User: The target is the chaperone modulatory protein CbpM from Alphaproteobacteria.

Target sequence: MAAITHVFTIARVAELLGEDEDWLREISVEMEPEDGIISVYSIGDDYTPAFTDFGIDNLRQLVDIYKEDAKQLAAAPDKTKQRP

Starting nanobody, numbered sequentially: QVQLVESGGGLVQPGGSLRLSCAASGFDEGTFIRTAMGWFRQAPGQGLEAVAAIGPIDGNTYYADSVKGRFTISRDNSKNTLYLQMNSLRAEDTAVYYCAARVRDRRRLGEYTDYWGQGTLVTVSS

Folding the sequences together gives this model.
Amino acid sequence: MAAITHVFTIARVAELLGEDEDWLREISVEMEPEDGIISVYSIGDDYTPAFTDFGIDNLRQLVDIYKEDAKQLAAAPDKTKQRP
Amino acid sequence: QVQLVESGGGLVQPGGSLRLSCAASGFDEGTFIRTAMGWFRQAPGQGLEAVAAIGPIDGNTYYADSVKGRFTISRDNSKNTLYLQMNSLRAEDTAVYYCAARVRDRRRLGEYTDYWGQGTLVTVSS
């Protein structure tokens, strides 16, 4: 396992990606540590998500997936039955 | 669990307007805002046609050529509600209109489920 030498807080990643921080926070809950996300604990038991370079790449891919959903929904009307 | 309920359909004369609503419930916290949604319609004896779709976050919209300039899709994330404003209605717009949502699985990112409402009838007739 390669050594981790730096990480970026979610605030910095939002700046780097040009995305809304609250939006990134919402979708990042779907990531696991092996995806390059870690928790940085701070004062008062608060924590913030932080990302390795690999984590940023994965988060960008998640953003792309969500942004494509509307296009795909409009292009392929498939009446999948509602799940019980 | 996830339910989509359309409302606002009815009888209207050509050239008139209607506003459809789709109330969403049963979403986990934060799910509606990241869920792509759309409106579809089906006229008697016809296949299902996509009318409009709206994406999460940046709100990109997509419209069928037959409705561009006349229909506007929008959403209110605070009310978990999707809208379709229909102006300059034509007889050809007569159909049952369905709300749909593409909900991603939080645990398996490559997977999604499309949910559908039961529909609301729009009749455009003299």

All structures and outcomes here are computed predictions, with nothing measured in a lab.

The first trial pairs Ala53→Leu in the binder's CDR2 with Asp114→Gly in CDR3. What happens?

Expert: Ala53 rests against target Ala74, while Asp114 only grazes target Leu73 and Lys81. The pair scores below the starting design, which remains the parent. The variant cannot be placed reliably on the target, so no contacts explain the loss.

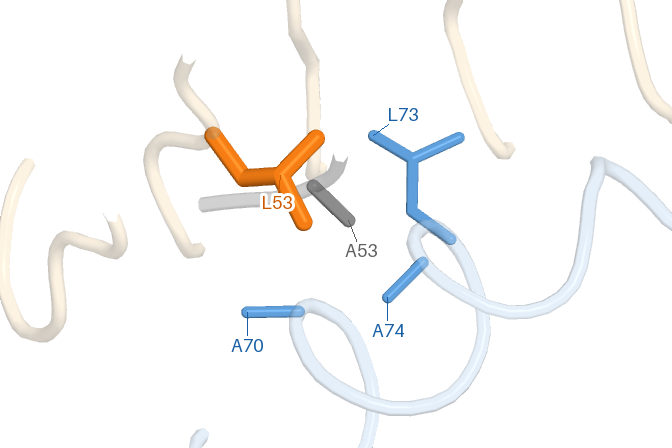
Ala53→Leu near target Ala70, Leu73 and Ala74, with the old side chain gray, the new one orange and target residues blue. Dashes in these pictures mark polar contacts in a single prediction; the description keeps to bonds found in a majority of the models.

User: What about Asp114→Tyr alone?

Expert: Replacing this loosely engaged aspartate leaves the prediction about level, and the parent stays. The tyrosine lies against target Leu73 and Ala76, and its backbone hydrogen-bonds to target Gln82. Losses elsewhere, including the salt bridge from binder Arg34 to target Glu30, may offset those gains.

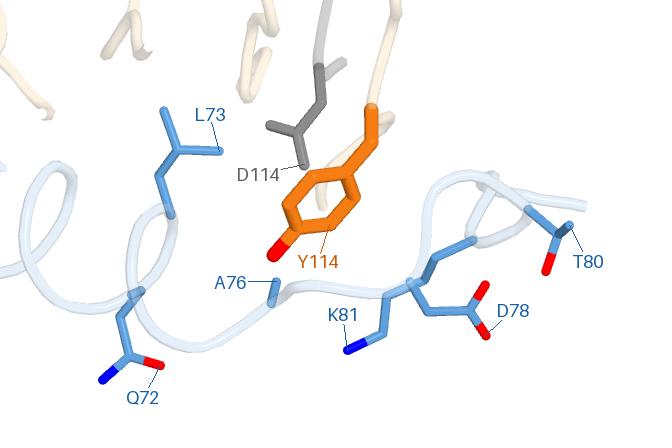
Asp114→Tyr near target Leu73, Ala76 and Lys81.

User: And Asn60→Asp in CDR2?

Expert: Asn60 has no consistent partner on the target. The variant scores about the same and is set aside. The aspartate finds no partner either, which probably explains why its charge matters little.

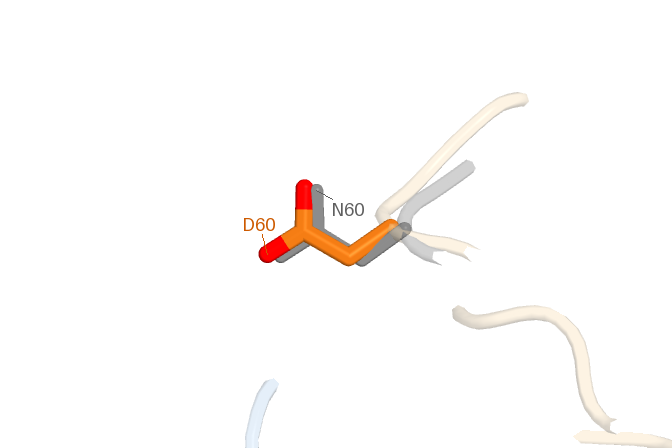
Asn60→Asp, with no target residue close enough to draw.

User: What does Asp114→Glu do?

Expert: It lengthens the acidic side chain beside target Leu73 and Lys81. The computed effect is neutral, so the parent is unchanged. Glutamate reaches the backbone of target Asp78 with a hydrogen bond, apparently for little net benefit.

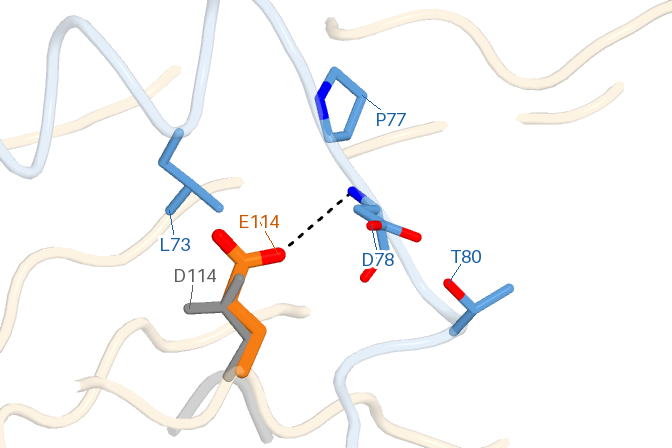
Asp114→Glu near target Leu73, Pro77 and Asp78.

User: How do Arg34→Tyr and Met37→Gly fare together in CDR1?

Expert: Arg34 touches target Trp23, Ile27 and Tyr66 and pairs with Glu30, while Met37 brushes target Leu73. The variant roughly ties with the parent and is not kept. Tyr34 lies against target Trp23 and Glu26, and Gly37 stays marginal. A new salt bridge from binder Arg102 to target Asp69 may compensate for the one lost.

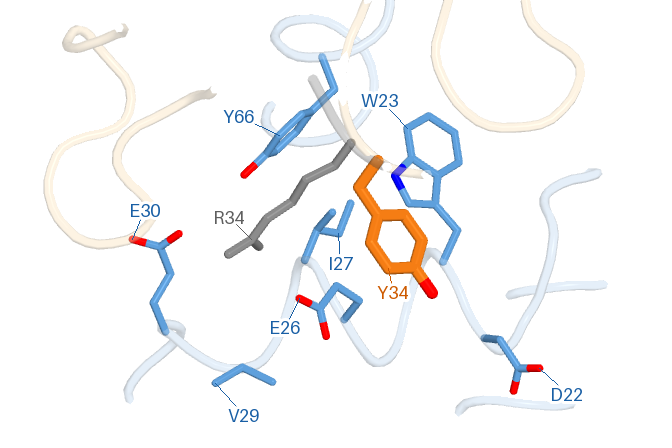
Arg34→Tyr near target Trp23, Glu26, Glu30 and Tyr66.

User: What about Pro56→Ser in CDR2 with Asp114→Tyr?

Expert: Pro56 sits against target Tyr66, and Asp114 skims target Leu73 and Lys81. This pair comes out ahead in the prediction and becomes the parent.

The binder shifts on the target. Ser56 hydrogen-bonds to target Trp23 and Asp69, also reaching Asp69 through its backbone, while Tyr114 covers target Leu73, Ala76 and Gln82. Binder Arg34 trades its salt bridge for contact with target Glu26 and Val29. Serine offers a hydroxyl and a backbone NH that proline lacks, which may support this arrangement. Since Tyr114 alone is neutral, the gain seems to need Ser56, either by itself or with the tyrosine.

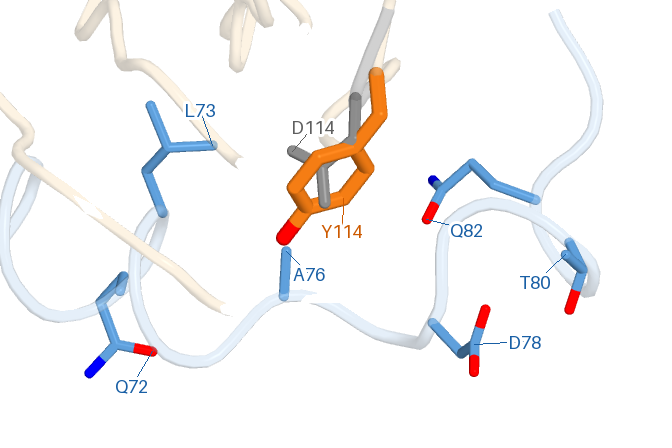
Asp114→Tyr near target Leu73, Ala76 and Gln82.

User: On that parent, what does Arg104→Val do in CDR3?

Expert: Arg104 now leans on target Tyr66 and forms a salt bridge with target Glu30. The substitution is computed to be unfavorable and is dropped. Valine touches both residues but cannot pair with the acid. That is the likely cost, even though binder Arg34 picks up a bridge to it.

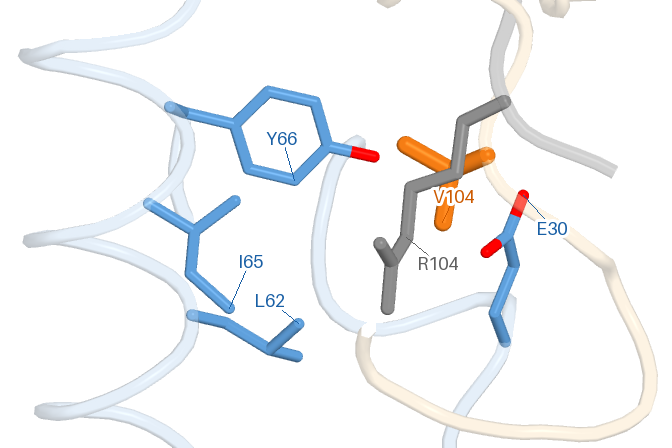
Arg104→Val near target Glu30 and Tyr66.

User: And Arg34→Gln?

Expert: Arg34 runs along target Glu26, Ile27 and Val29, hydrogen-bonding to the Glu26 backbone and to Tyr66. The variant scores far below the parent, so arginine stays. Glutamine keeps only faint contact with target Tyr66, and binder Ser56 loses its bond to target Trp23. The shorter, neutral side chain seems unable to span this helical surface.

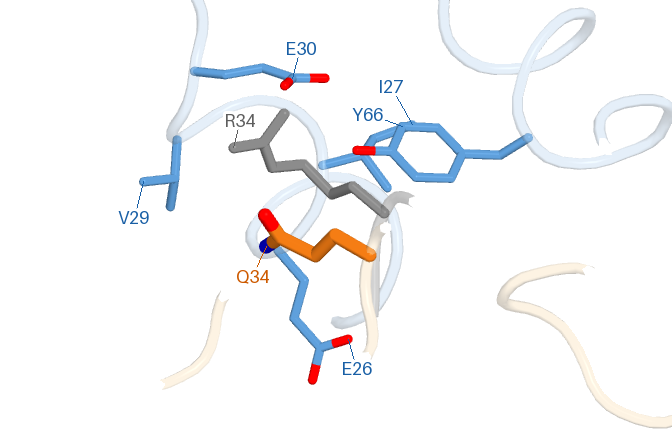
Arg34→Gln near target Glu26, Ile27, Val29 and Tyr66.

User: What happens with Ala36→Tyr in CDR1 plus Asn60→Glu?

Expert: Ala36 nestles against target Asp69 and Leu73. In the shifted pose, Asn60 hydrogen-bonds to target Asp69 and the backbone of Tyr66 and Lys67. The pair comes out far behind in the prediction and is discarded. No dependable complex emerges. A tyrosine ring may crowd the target helix, but the two effects cannot be separated.

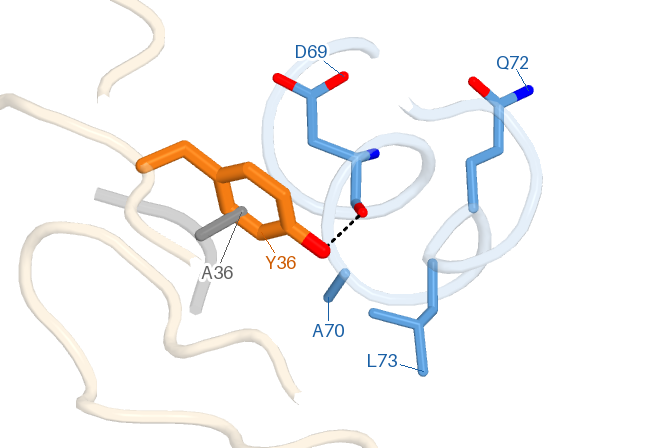
Ala36→Tyr near target Asp69, Ala70 and Leu73.

User: How about Arg34→His with Tyr114→Phe?

Expert: Arg34 links the target's Glu26 region to Tyr66, and Tyr114 meets target Leu73, Ala76 and Gln82. This variant scores below the parent, which stays. His34 retains only the bond to target Tyr66, while Phe114 keeps target Leu73 and Ala76 but loses Gln82. Binder Asp58 also ends up near the like-charged target Asp69. Any of these changes could contribute.

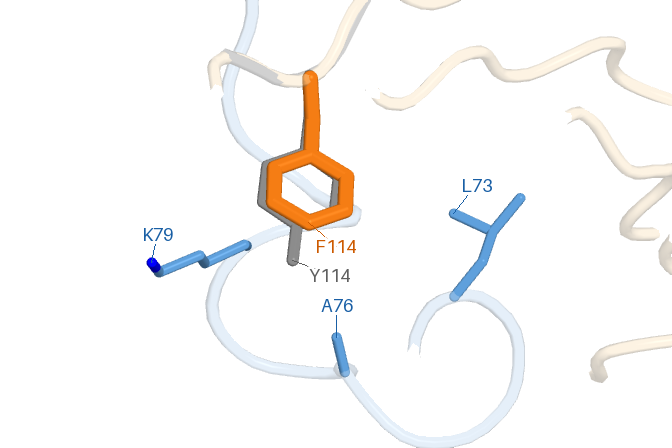
Tyr114→Phe near target Leu73, Ala76 and Lys79, with the old binder laid onto the new pose.

User: What does Ala53→Thr do?

Expert: Ala53 now touches target Ala70. The prediction is essentially unchanged, and alanine stays. Threonine hydrogen-bonds to that residue's backbone and also reaches target Leu73 and Ala74, but binder Tyr114 loses target Ala76, among other losses. A slightly larger side chain apparently fits without helping overall.

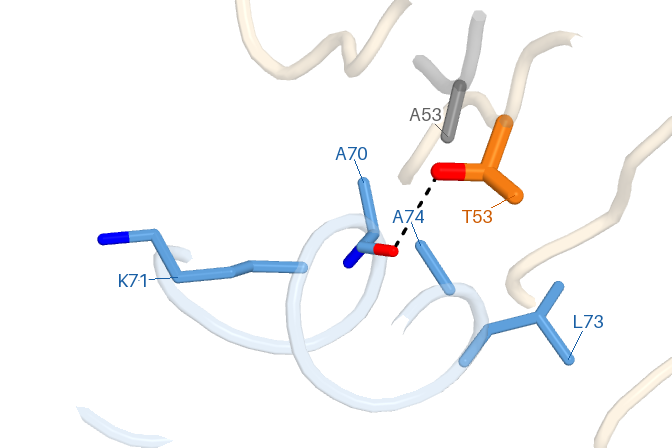
Ala53→Thr near target Ala70, Leu73 and Ala74.

User: And Ala36→Lys?

Expert: Ala36 faces target Asp69 and Leu73. Lysine is computed to be strongly unfavorable and is not kept. The model finds no convincing placement for the binder. Despite the nearby acid, there is probably too little room for a long side chain, which would also fit the Tyr36 result.

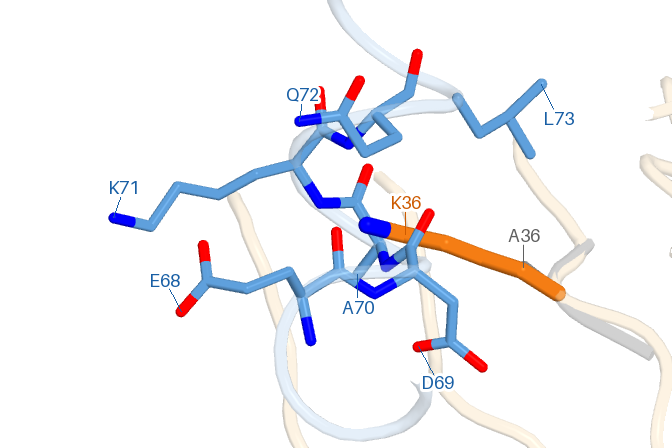
Ala36→Lys near target Asp69 and Leu73, with the variant laid onto the parent's pose.

User: What about Ile57→Ala in CDR2?

Expert: Ile57 contacts target Trp23 and Lys67. The variant scores above the parent and replaces it. Alanine keeps the contact with Trp23, and over in CDR3, binder Arg106 gains a salt bridge to target Glu32. Although binder Ser56 loses its backbone bond to target Asp69, removing bulk may let the loops settle more favorably.

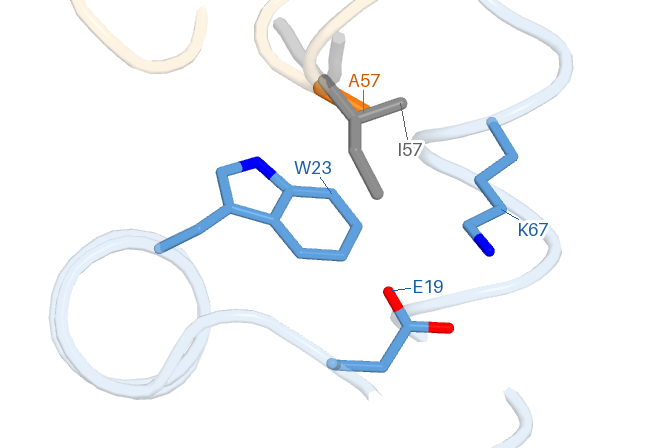
Ile57→Ala near target Glu19, Trp23 and Lys67.

User: How do Ala53→Trp and Ser56→Lys fare together?

Expert: Ala53 sits against target Ala70, and Ser56 hydrogen-bonds to target Trp23. The pair falls far behind in the prediction, leaving the parent in place. With no trustworthy pose, contacts offer no explanation, though crowding at either small residue's site is plausible.

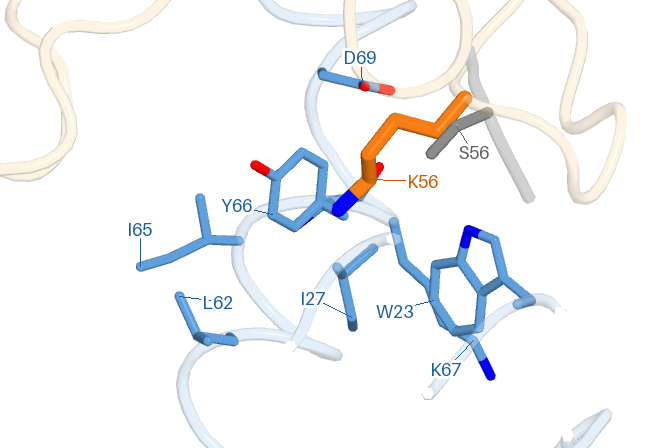
Ser56→Lys near target Trp23, Tyr66 and Asp69, with the variant laid onto the parent's pose.

User: And Ser56→Asn alone?

Expert: This puts an amide in place of the hydroxyl that bonds to target Trp23. It scores below the parent, so serine stays. Asparagine hydrogen-bonds to target Trp23, Glu26 and, through its backbone, Asp69. However, binder Arg34 loses target Ile27, and binder Arg106 loses its bridge to target Glu32. The richer local bonding may come at the expense of the wider fit.

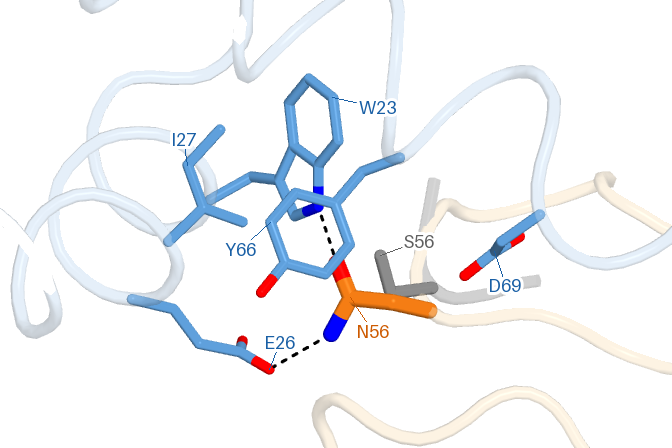
Ser56→Asn near target Trp23, Glu26, Tyr66 and Asp69.

User: What happens with Asn60→Tyr and Arg104→Tyr?

Expert: Asn60 bonds to target Asp69 and the nearby backbone, while Arg104 pairs with target Glu30 and touches Tyr66. The combination is computed to be much less favorable and is dropped. Tyr60 merely rests on target Lys67 and Tyr104 on target Glu30, and binder Arg34 loses its bond to target Tyr66. The rings probably cannot make up for the lost polar interactions, though each one's share is unknown.

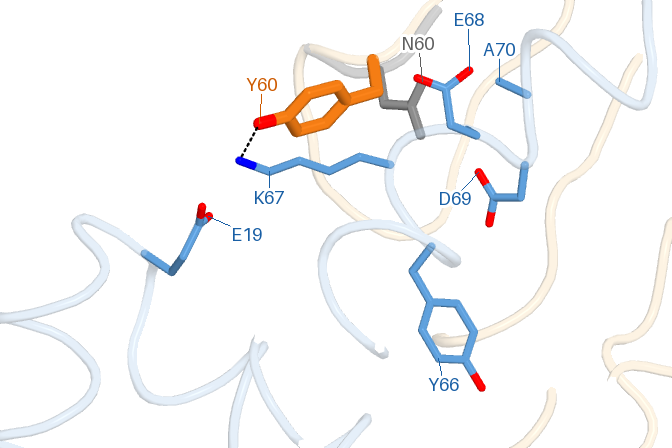
Asn60→Tyr near target Tyr66, Lys67 and Asp69.

User: What about Gly30→Ser in CDR1 with Asn60→Asp?

Expert: Gly30 makes no lasting target contact, while Asn60 bonds to target Asp69 and the backbone of Tyr66 and Lys67. The pair comes out ahead in the prediction and becomes the parent.

Ser30 just reaches target Glu26. Asp60 sits against target Ala70 and hydrogen-bonds to its backbone, and binder Ala53, Ala57 and Tyr62 gain contact with target Leu73, Lys67 and Ala70, respectively. CDR2 may therefore sit more snugly along the helix. Asp60 is neutral in the starting pose, where it lacks a partner, so any benefit from it would depend on context. Neither substitution can take sole credit.

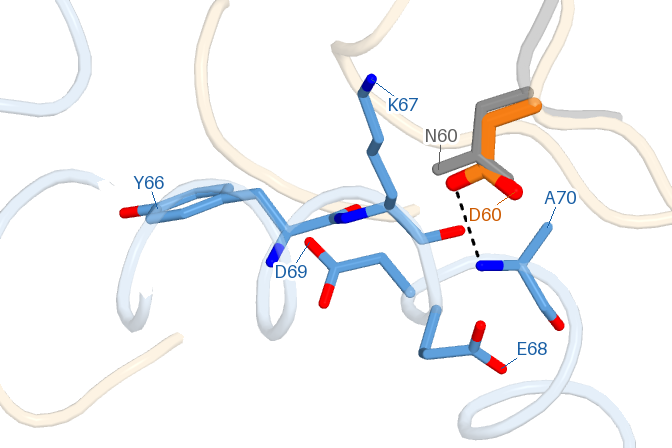
Asn60→Asp near target Lys67, Asp69 and Ala70.

User: Which design is best overall, and what does this target want from a binder?

Expert: The best carries Gly30→Ser, Pro56→Ser, Ile57→Ala, Asn60→Asp and Asp114→Tyr. It scores far above the start, with a confidently predicted interface.

Final sequence: QVQLVESGGGLVQPGGSLRLSCAASGFDESTFIRTAMGWFRQAPGQGLEAVAAIGSADGDTYYADSVKGRFTISRDNSKNTLYLQMNSLRAEDTAVYYCAARVRDRRRLGEYTYYWGQGTLVTVSS

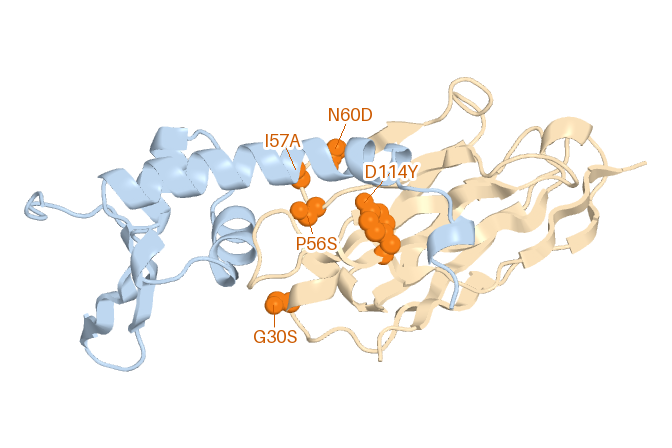
The final complex, with the target pale blue, the binder pale orange and side chains that differ from the start as orange spheres.

The predictions favor arginines along the target's acidic surface. Binder Arg102, Arg104 and Arg106 pair with target Asp69, Glu30 and Glu32, respectively, while binder Arg34 spans target Glu26, Val29 and Tyr66. Single substitutions support keeping Arg34 and Arg104 in the shifted pose, whereas the case for the other two rests on modelled contacts.

They also favor small binder residues close to the helices: alanine at 36 and 57, alanine or threonine at 53, and serine at 56 to bond with target Trp23. Binder Tyr114 covers the hydrophobic target Leu73 and Ala76, and binder Asp60 meets target Ala70, but each is part of an improvement only in combination.

The changes to avoid, by these predictions, are large side chains at binder positions 36, 53 and 56, and replacements that shorten Arg34's reach or remove Arg104's charge. The evidence against bulk at 53, as at 60, comes only from paired substitutions. Extra local contacts are a poor guide unless the rest of the interface holds.